The surface this binder covers on the DUF4274 domain-containing protein from Fulvitalea axinellae is a largely hydrophobic patch of helices, bordered by loops that supply polar side chains. The binder is a 90-residue miniprotein that lays its first two helices across the patch.

Target sequence: MEFPIAIANNQYCDKGTALTLFWLAGGLSVFTGENKRNEHNGEWFDFCETLIDRLTKNVYPEGPVDFDPPINKVTAYKYRKAGIPATLYEKVEGKKS

Starting binder: MSIEYELEFRERVFEKLVRGMNPEVLLEIILMGMDASIENVEEELEEEEEEGDEEAARELRRLLRRAKRLRERVAEEIERAERRRRRRRR

The predicted pose of the binder on its target:
């Protein structure tokens, strides 16, 4: 996971990019406990947890990259009721400057 | 299930990469996330089969087939990208 963490650590990484990496890696399943750390996936798991921490702390700035979560209003409501932070599945509209 | 939504997102992004730009790092993230997801679906399937829940097992088998098909395509695209990189160096 050398290159993906370099993107996530880059000073120009925006919220849209971070959310895209998070969902591609399957980080929501790490948060929910559907995916667990084991002896073979530590680098992947640590990457997901790093993004969970950063996204929930809102450390990424808004930028030009869009993120459109693959869930509808019903699923978003269920996530909210389950206590999943909205920052992990919020829609991000890219800024044009 | 979160895994199914994550698979849908991977499918959407993969199709864009194949049609437009093929950044190798995004393909690697997809592959690693898919390996984790497949492992978890296989574990859940074993549990549902032991419990005798045929409906849940049938849905998990369908999801597993879908995930494995995408994984094969992602792996093939990574291979193609590596061949393209080697040709450019020559």
């Amino acid at each position: 996971m050398e290159f993906p963490i370099a993107i996530a650590n880059n000073q120009y990484c925006d919220k849209g990019t971070a959310l895209t990496l998070f969902w591609l890696a399957g980080g929501l399943s790490v948060f929910t406990g559907e995916n667990k750390r084991n002896e073979h996936n530590g680098e992947w798991f640590d990457f997901c947890e790093t993004l969970i921490d950063r996204l929930t702390k809102n450390v990424y700035p808004e930028g030009p990259v869009d993120f459109d979560p693959p869930i509808n209003k019903v699923t978003a409501y269920k996530y909210r009721k389950a206590g999943i932070p909205a920052t992990l599945y919020e829609k991000v509209e890219g800024k044009k400057s | 299930m979160s895994i199914e939504y994550e698979l849908e997102f991977r499918e959407r992004v993969f199709e864009k990469l194949v049609r437009g730009m093929n950044p190798e790092v995004l393909l690697e993230i997809i592959l690693m996330g898919m390996d984790a997801s497949i492992e978890n679906v296989e574990e859940e399937l074993e549990e549902e089969e032991e419990e005798g829940d045929e409906e849940a097992a049938r849905e998990l088998r369908r999801l597993l087939r879908r995930a494995k098909r995408l994984r094969e395509r992602v792996a093939e695209e990574i291979e193609r990208a590596e061949r393209r990189r080697r040709r450019r160096r020559r």

Every structure and binding outcome here is computed, and however plausible it looks, none has been measured. Each round makes one or more swaps in the parent, the best binder so far, and is judged against it.

Q: I'm tempted to drop E6Y from the panel. Would that mean missing a better binder?

A: No, drop it; predicted binding declines. In the parent's first helix, E6 lies against target W23, G26 and S29, hydrogen bonding to the S29 side chain and the backbone of L28 and S29. Tyrosine probably cannot reproduce that network, and the variant has no reliable placement on the target.

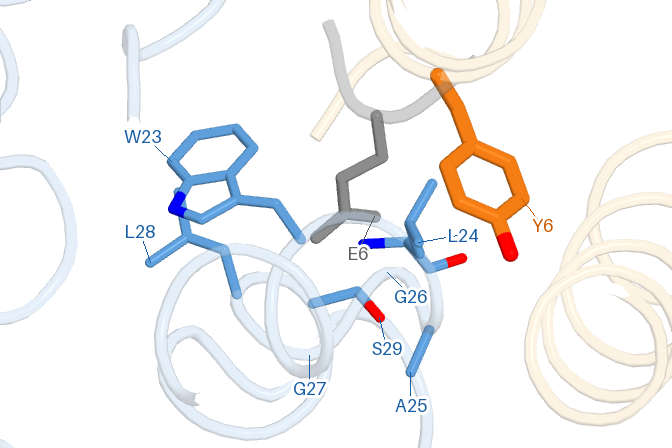
E6Y near target W23 through S29, with the old side chain in gray, the new one in orange and target residues in blue. Dashes in these pictures mark polar contacts in a single prediction; the text counts only contacts that most of the models share.

Q: R10Q: keep or toss, binding-wise?

A: Toss; modelled binding worsens. R10 reaches from the binder's first helix to rest on target L24 and hydrogen bond with the backbone of L24 and A25. Shorter, neutral glutamine may serve those backbone groups less well, though its own contacts are uncertain.

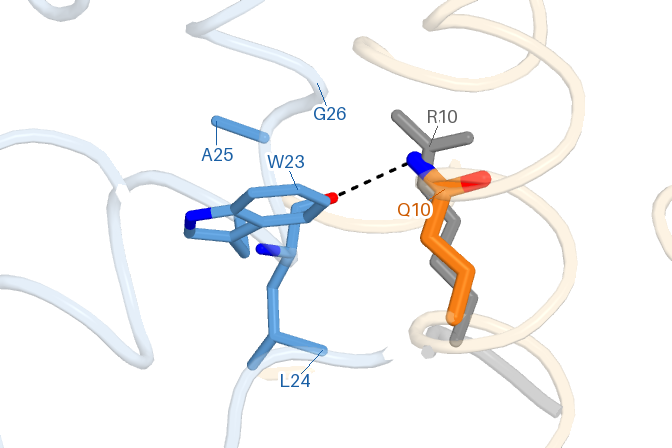
R10Q beside target W23, L24, A25 and G26.

Q: What does F9M do to the binder's affinity for the target?

A: It lowers the predicted affinity. Binder F9 sits among target T20, W23, L24, F67 and P70. Methionine is also hydrophobic, but this variant settles into no clear binding position, which suggests that the pocket prefers a broad, rigid ring.

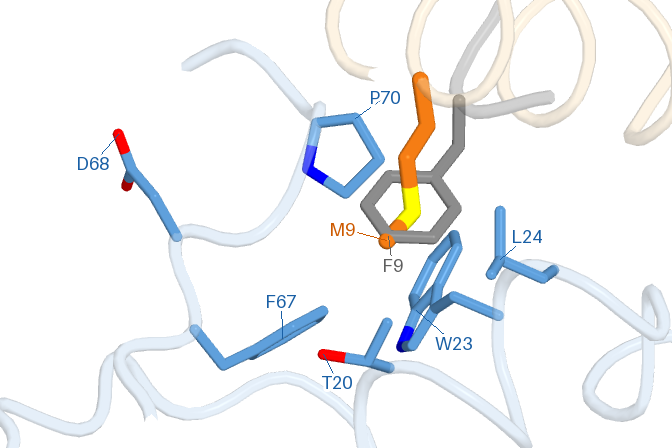
F9M among target T20, W23, L24, F67 and P70.

Q: Would you expect E6K to help this binder engage the target?

A: No, it is expected to hinder engagement. Lysine reverses the charge and cannot accept hydrogen bonds, as the parent's glutamate appears to do from target L28 and S29. No trustworthy arrangement of the complex emerges.

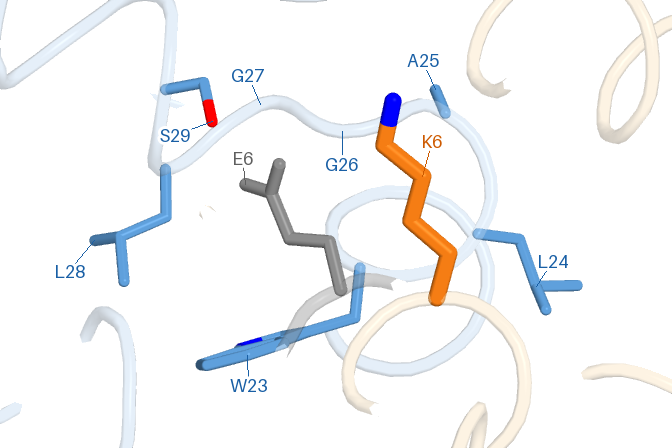
E6K laid onto the parent's pose, beside target W23 through S29.

Q: Does I30Y hurt or help binding to the target?

A: It hurts, by prediction. I30, on the binder's second helix, leans on target L24. A bulky ring tipped with a hydroxyl may fit awkwardly there, but the variant's position is too uncertain to show a clash.

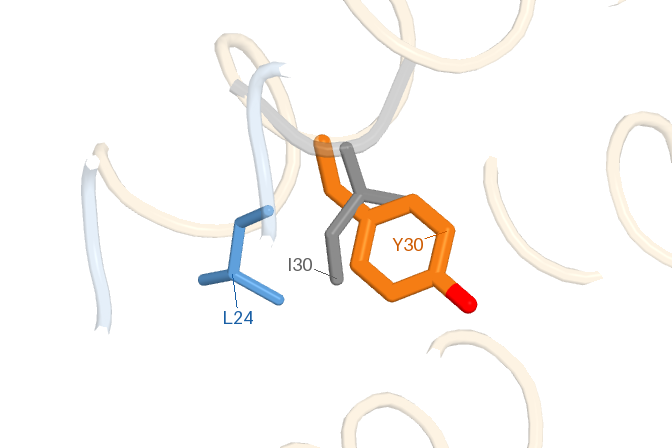
I30Y laid onto the parent's pose, next to target L24.

Q: Suppose I drop the combination of M1Q, I30V and A36I. Am I missing a better binder?

A: No; computed binding declines. In the parent, M1 just grazes target E34, I30 meets target L24, and A36 sits against target W44. Trimming one side chain could leave a gap and enlarging another could cause crowding, but with three swaps and no dependable model of the complex, the cause stays open.

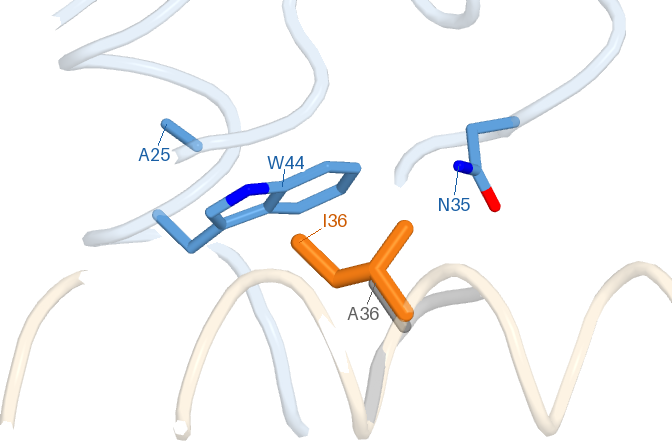
A36I laid onto the parent's pose, near target A25, N35 and W44.

Q: Keep or toss I30H?

A: Toss; predicted binding worsens, and it is unclear where the binder would sit. Histidine, like tyrosine, replaces isoleucine with a rigid, partly polar ring. Both rounds suggest that target L24 prefers an aliphatic neighbour here.

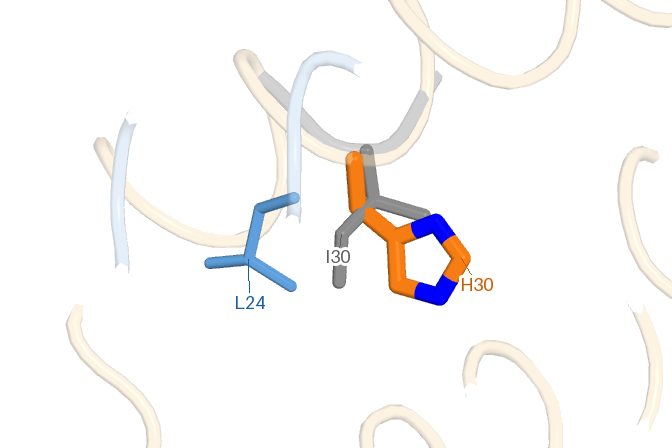
I30H beside target L24.

Q: What do M1L, E6P and A36I together do to affinity?

A: They lower the computed affinity, leaving no convincing docked structure. Proline removes the side chain that bonds to target L28 and S29, and may distort the binder's first helix. It is a likely culprit, though the swaps at binder M1 and A36, near target E34 and W44, could contribute.

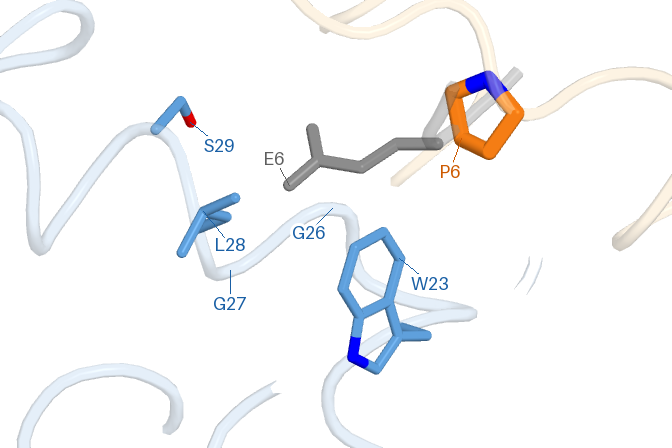
E6P near target W23, G26, G27, L28 and S29.

Q: Would you expect S2I to help the binder engage?

A: Yes, it is predicted to help. Binder S2 touches target L28 and makes side-chain hydrogen bonds to E34 and Y79. Isoleucine gives up those bonds, keeps the backbone bond to target E34, and nestles against L28, S29, T32, E34 and Y79. The broader packing apparently outweighs the polar contacts lost, and S2I joins the parent.

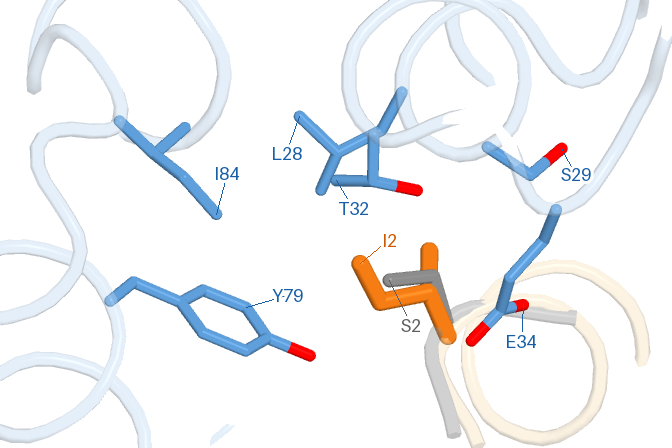
S2I among target L28, S29, T32, E34, Y79 and I84.

Q: Taken together, do Y5T, I29V and I30M hurt or help?

A: They help modelled binding, and all three carry forward. Binder Y5 lies on target P70, I71 and T75, whereas the smaller T5 meets target W23. Binder V29 retains target P4, L24 and A25 and adds L21, while binder M30 stays on target L24. Binder E6 also gains packing against target L28. The helices may seat more snugly, but no single swap can take the credit.

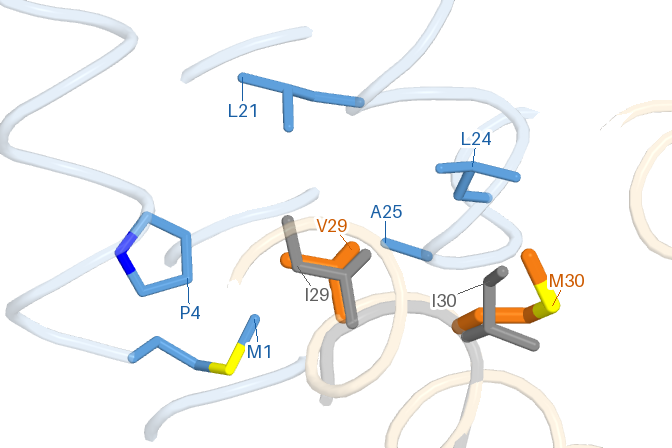
I29V and I30M with target M1, P4, L21, L24 and A25.

Q: If I leave R12Q off the panel, do I miss a better binder?

A: No, it is predicted to bind about the same, so the parent stays. Arginine and glutamine both rest on target P70 from the first helix, and binder F9 picks up target P69. The positive charge seems dispensable in this parent.

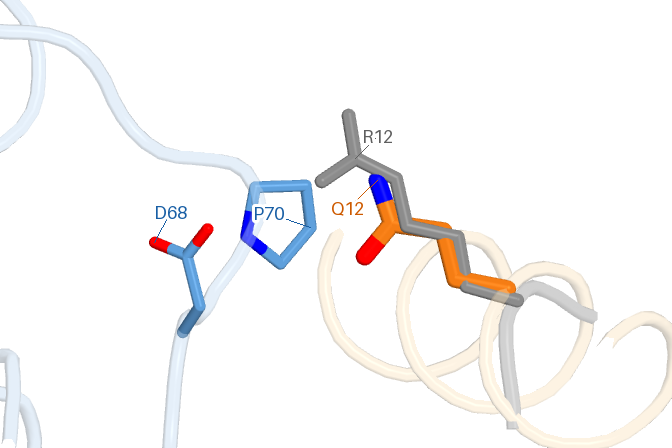
R12Q beside target D68 and P70.

Q: I2M with F9V and G33T: keep or toss?

A: Toss; predicted binding worsens sharply, and the binder can no longer be placed with confidence. Binder I2 and F9 both have extensive contacts in the parent, and valine probably underfills the pocket around target W23 and F67. Binder G33 only brushes target L24, A25 and W44, yet may have little room for threonine. This round cannot separate those effects.

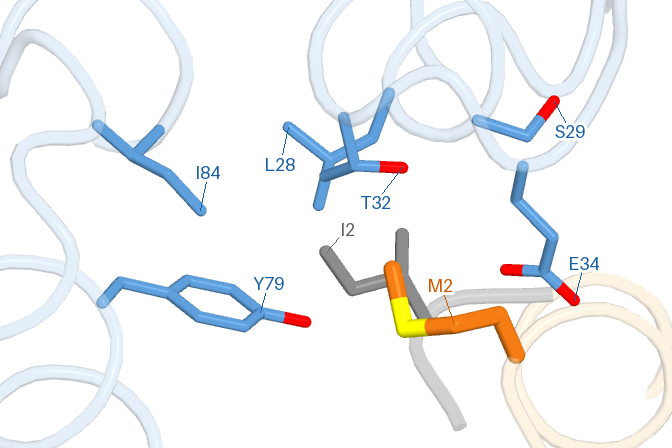
I2M among target L28, S29, T32, E34, Y79 and I84.

Q: What does E28K do to affinity?

A: Nothing meaningful; computed affinity holds steady. E28, on the binder's second helix, has no consistent partner on the target, while lysine reaches the target's M1. Touching the end of a chain may be worth little, and the parent keeps E28.

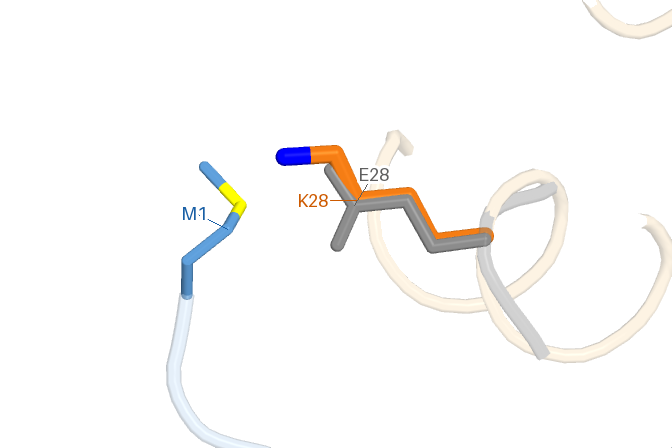
E28K next to target M1.

Q: Would you expect G20S to help engagement?

A: Yes, the predicted gain is large, and this becomes the parent. Position 20 lies in the loop between the binder's first two helices, where neither glycine nor serine keeps contact with the target. Binder I2 gains packing on target E34, but that hardly explains the size of the effect. One possibility is that serine, being less flexible, steadies the loop and the helices it joins.

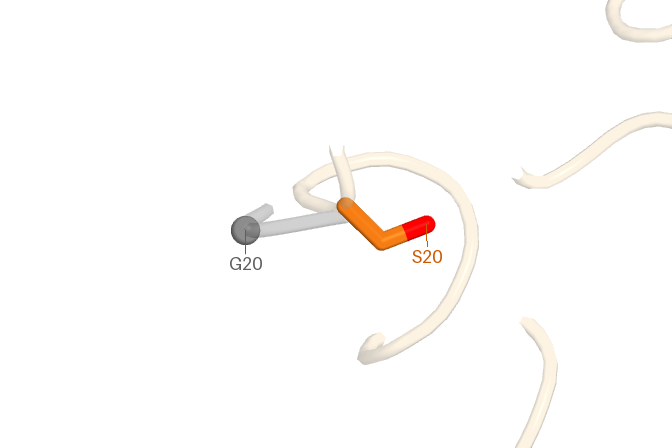
G20S in the binder, with no target residue close enough to be drawn.

Q: Does combining E6Q, F9Y and R10Q hurt or help?

A: It hurts predicted binding badly, although the new contacts look reasonable. Binder Q6 still bonds to target L28 and S29, Y9 adds a hydrogen bond to target T20, and Q10 bonds to the target backbone at W23 as well as L24. However, binder I2 loses its packing on target S29 and E34 and its backbone bond to E34. The new bonds apparently fail to compensate, and any of the swaps could share the blame.

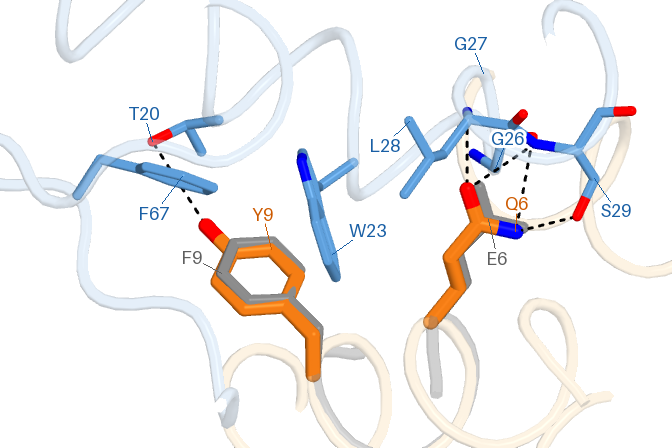
F9Y and E6Q with target T20, W23, G26 through S29, and F67.

Q: I'm tempted to drop the lone E6Q swap. Would I miss a better binder?

A: No, drop it; modelled binding falls steeply. Glutamine keeps bonds to the target's L28 backbone and S29 side chain but loses the one to the S29 backbone, and binder I2 and I3 lose their backbone bonds to target E34. Because glutamine is nearly glutamate's shape, charge is the likely difference. Target L28 and S29 lie near the start of a helix, where free backbone NH groups typically welcome a carboxylate.

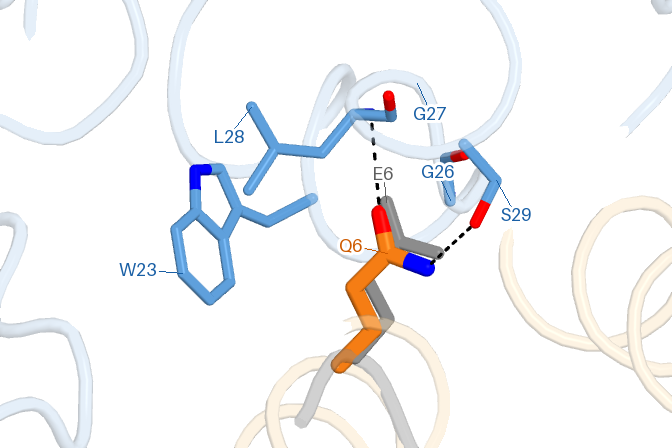
E6Q beside target W23, G26, G27, L28 and S29.

Q: E6F: keep or toss, binding-wise?

A: Toss; computed binding is far worse. Phenylalanine touches the same target residues as glutamate, W23, G26, L28 and S29, but makes none of its hydrogen bonds, and binder I2 loses part of its grip. New contacts along the second helix, including binder M32 on target F47, seem a poor substitute.

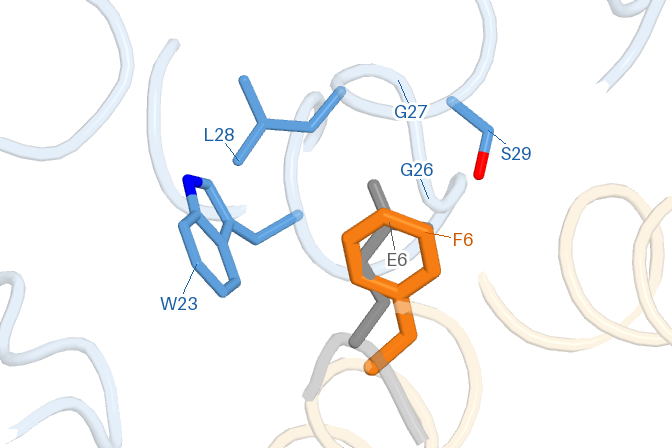
E6F against target W23 and G26 through S29.

Q: What do E6Q, L31Y and A36G do to affinity?

A: They lower the predicted affinity greatly. Binder Q6 bonds to the target backbone at G27, L28 and S29, position 31 has no lasting target contact before or after, and G36 only skims target W44, where alanine rests against it. E6Q causes a large drop alone, so the cost of the other two swaps is unknown. Even with an extra backbone partner, glutamine does not appear to replace the charge.

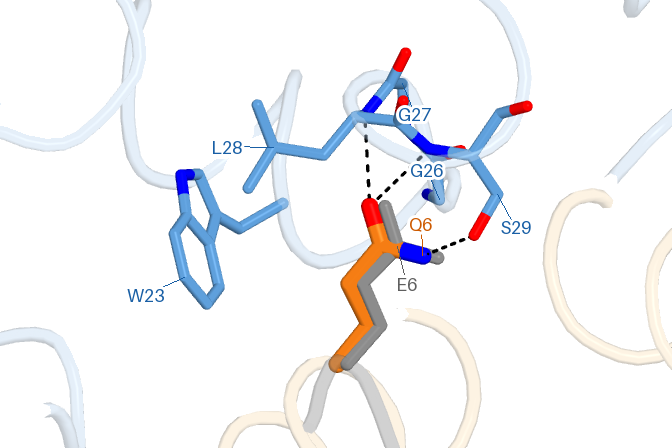
E6Q in the three-swap variant, near target W23 and G26 through S29.

Q: Would you expect E6A to help this binder engage the target?

A: No, it is expected to hinder engagement severely. Alanine scarcely reaches target W23 and G26, and the bonds to L28 and S29 disappear. Binder I2 and I3 also lose contacts with target E34, as does binder S37 with target N35. Gains elsewhere, such as binder V29 on target L21, do not appear to cover the loss.

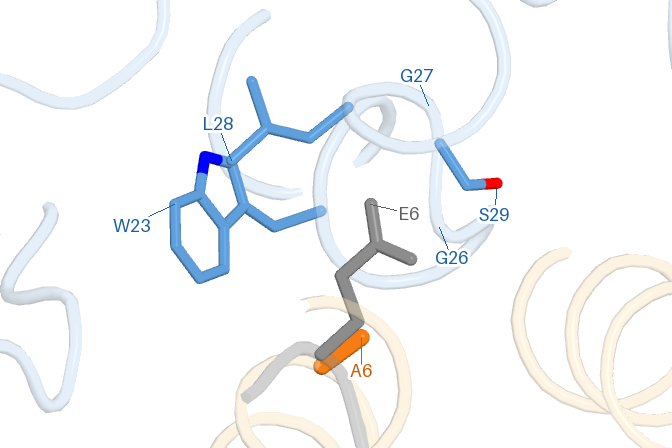
E6A near target W23, G26, G27, L28 and S29.

The best design overall carries S2I, Y5T, G20S, I29V and I30M, and is predicted to bind far better than the starting binder.

Final sequence: MIIETELEFRERVFEKLVRSMNPEVLLEVMLMGMDASIENVEEELEEEEEEGDEEAARELRRLLRRAKRLRERVAEEIERAERRRRRRRR

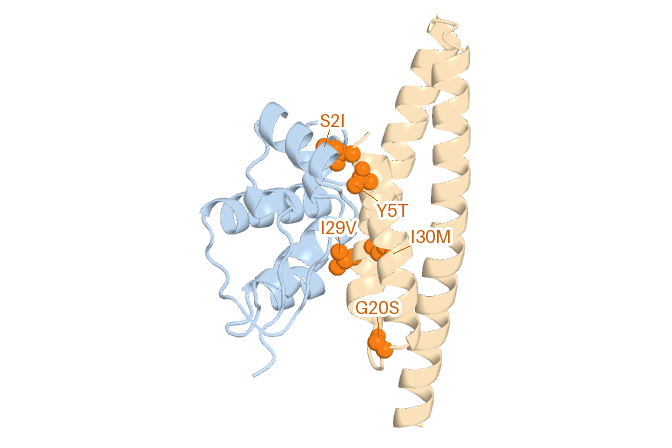
The final complex, with the target in pale blue, the binder in pale orange and side chains that differ from the start as orange spheres.

The predictions favor a binder whose first helix pairs a charged anchor with hydrophobic packing. The anchor is glutamate at position 6, hydrogen bonded to target L28 and S29; every replacement tried fares worse, even glutamine. Around it, they favor isoleucine at position 2 against target L28, T32 and Y79, phenylalanine at 9 in the pocket lined by target W23, L24 and F67, and arginine at 10 against the target's L24 backbone.

On the second helix, the best model surrounds target L24 with nonaromatic hydrophobic side chains, binder L26, V29 and M30, the last two supported only as a package with T5. Binder A36 meets target W44, while binder S37, E39 and N40 hydrogen bond to the target loop around N35 and N38. Away from the interface, serine is strongly favored over glycine at binder position 20, and the charge swaps tried at 12 and 28 matter little. What the predictions argue against in the binder is a polar ring at 30, giving up the aromatic ring at 9 or the arginine at 10, and, most consistently, losing the carboxylate at 6.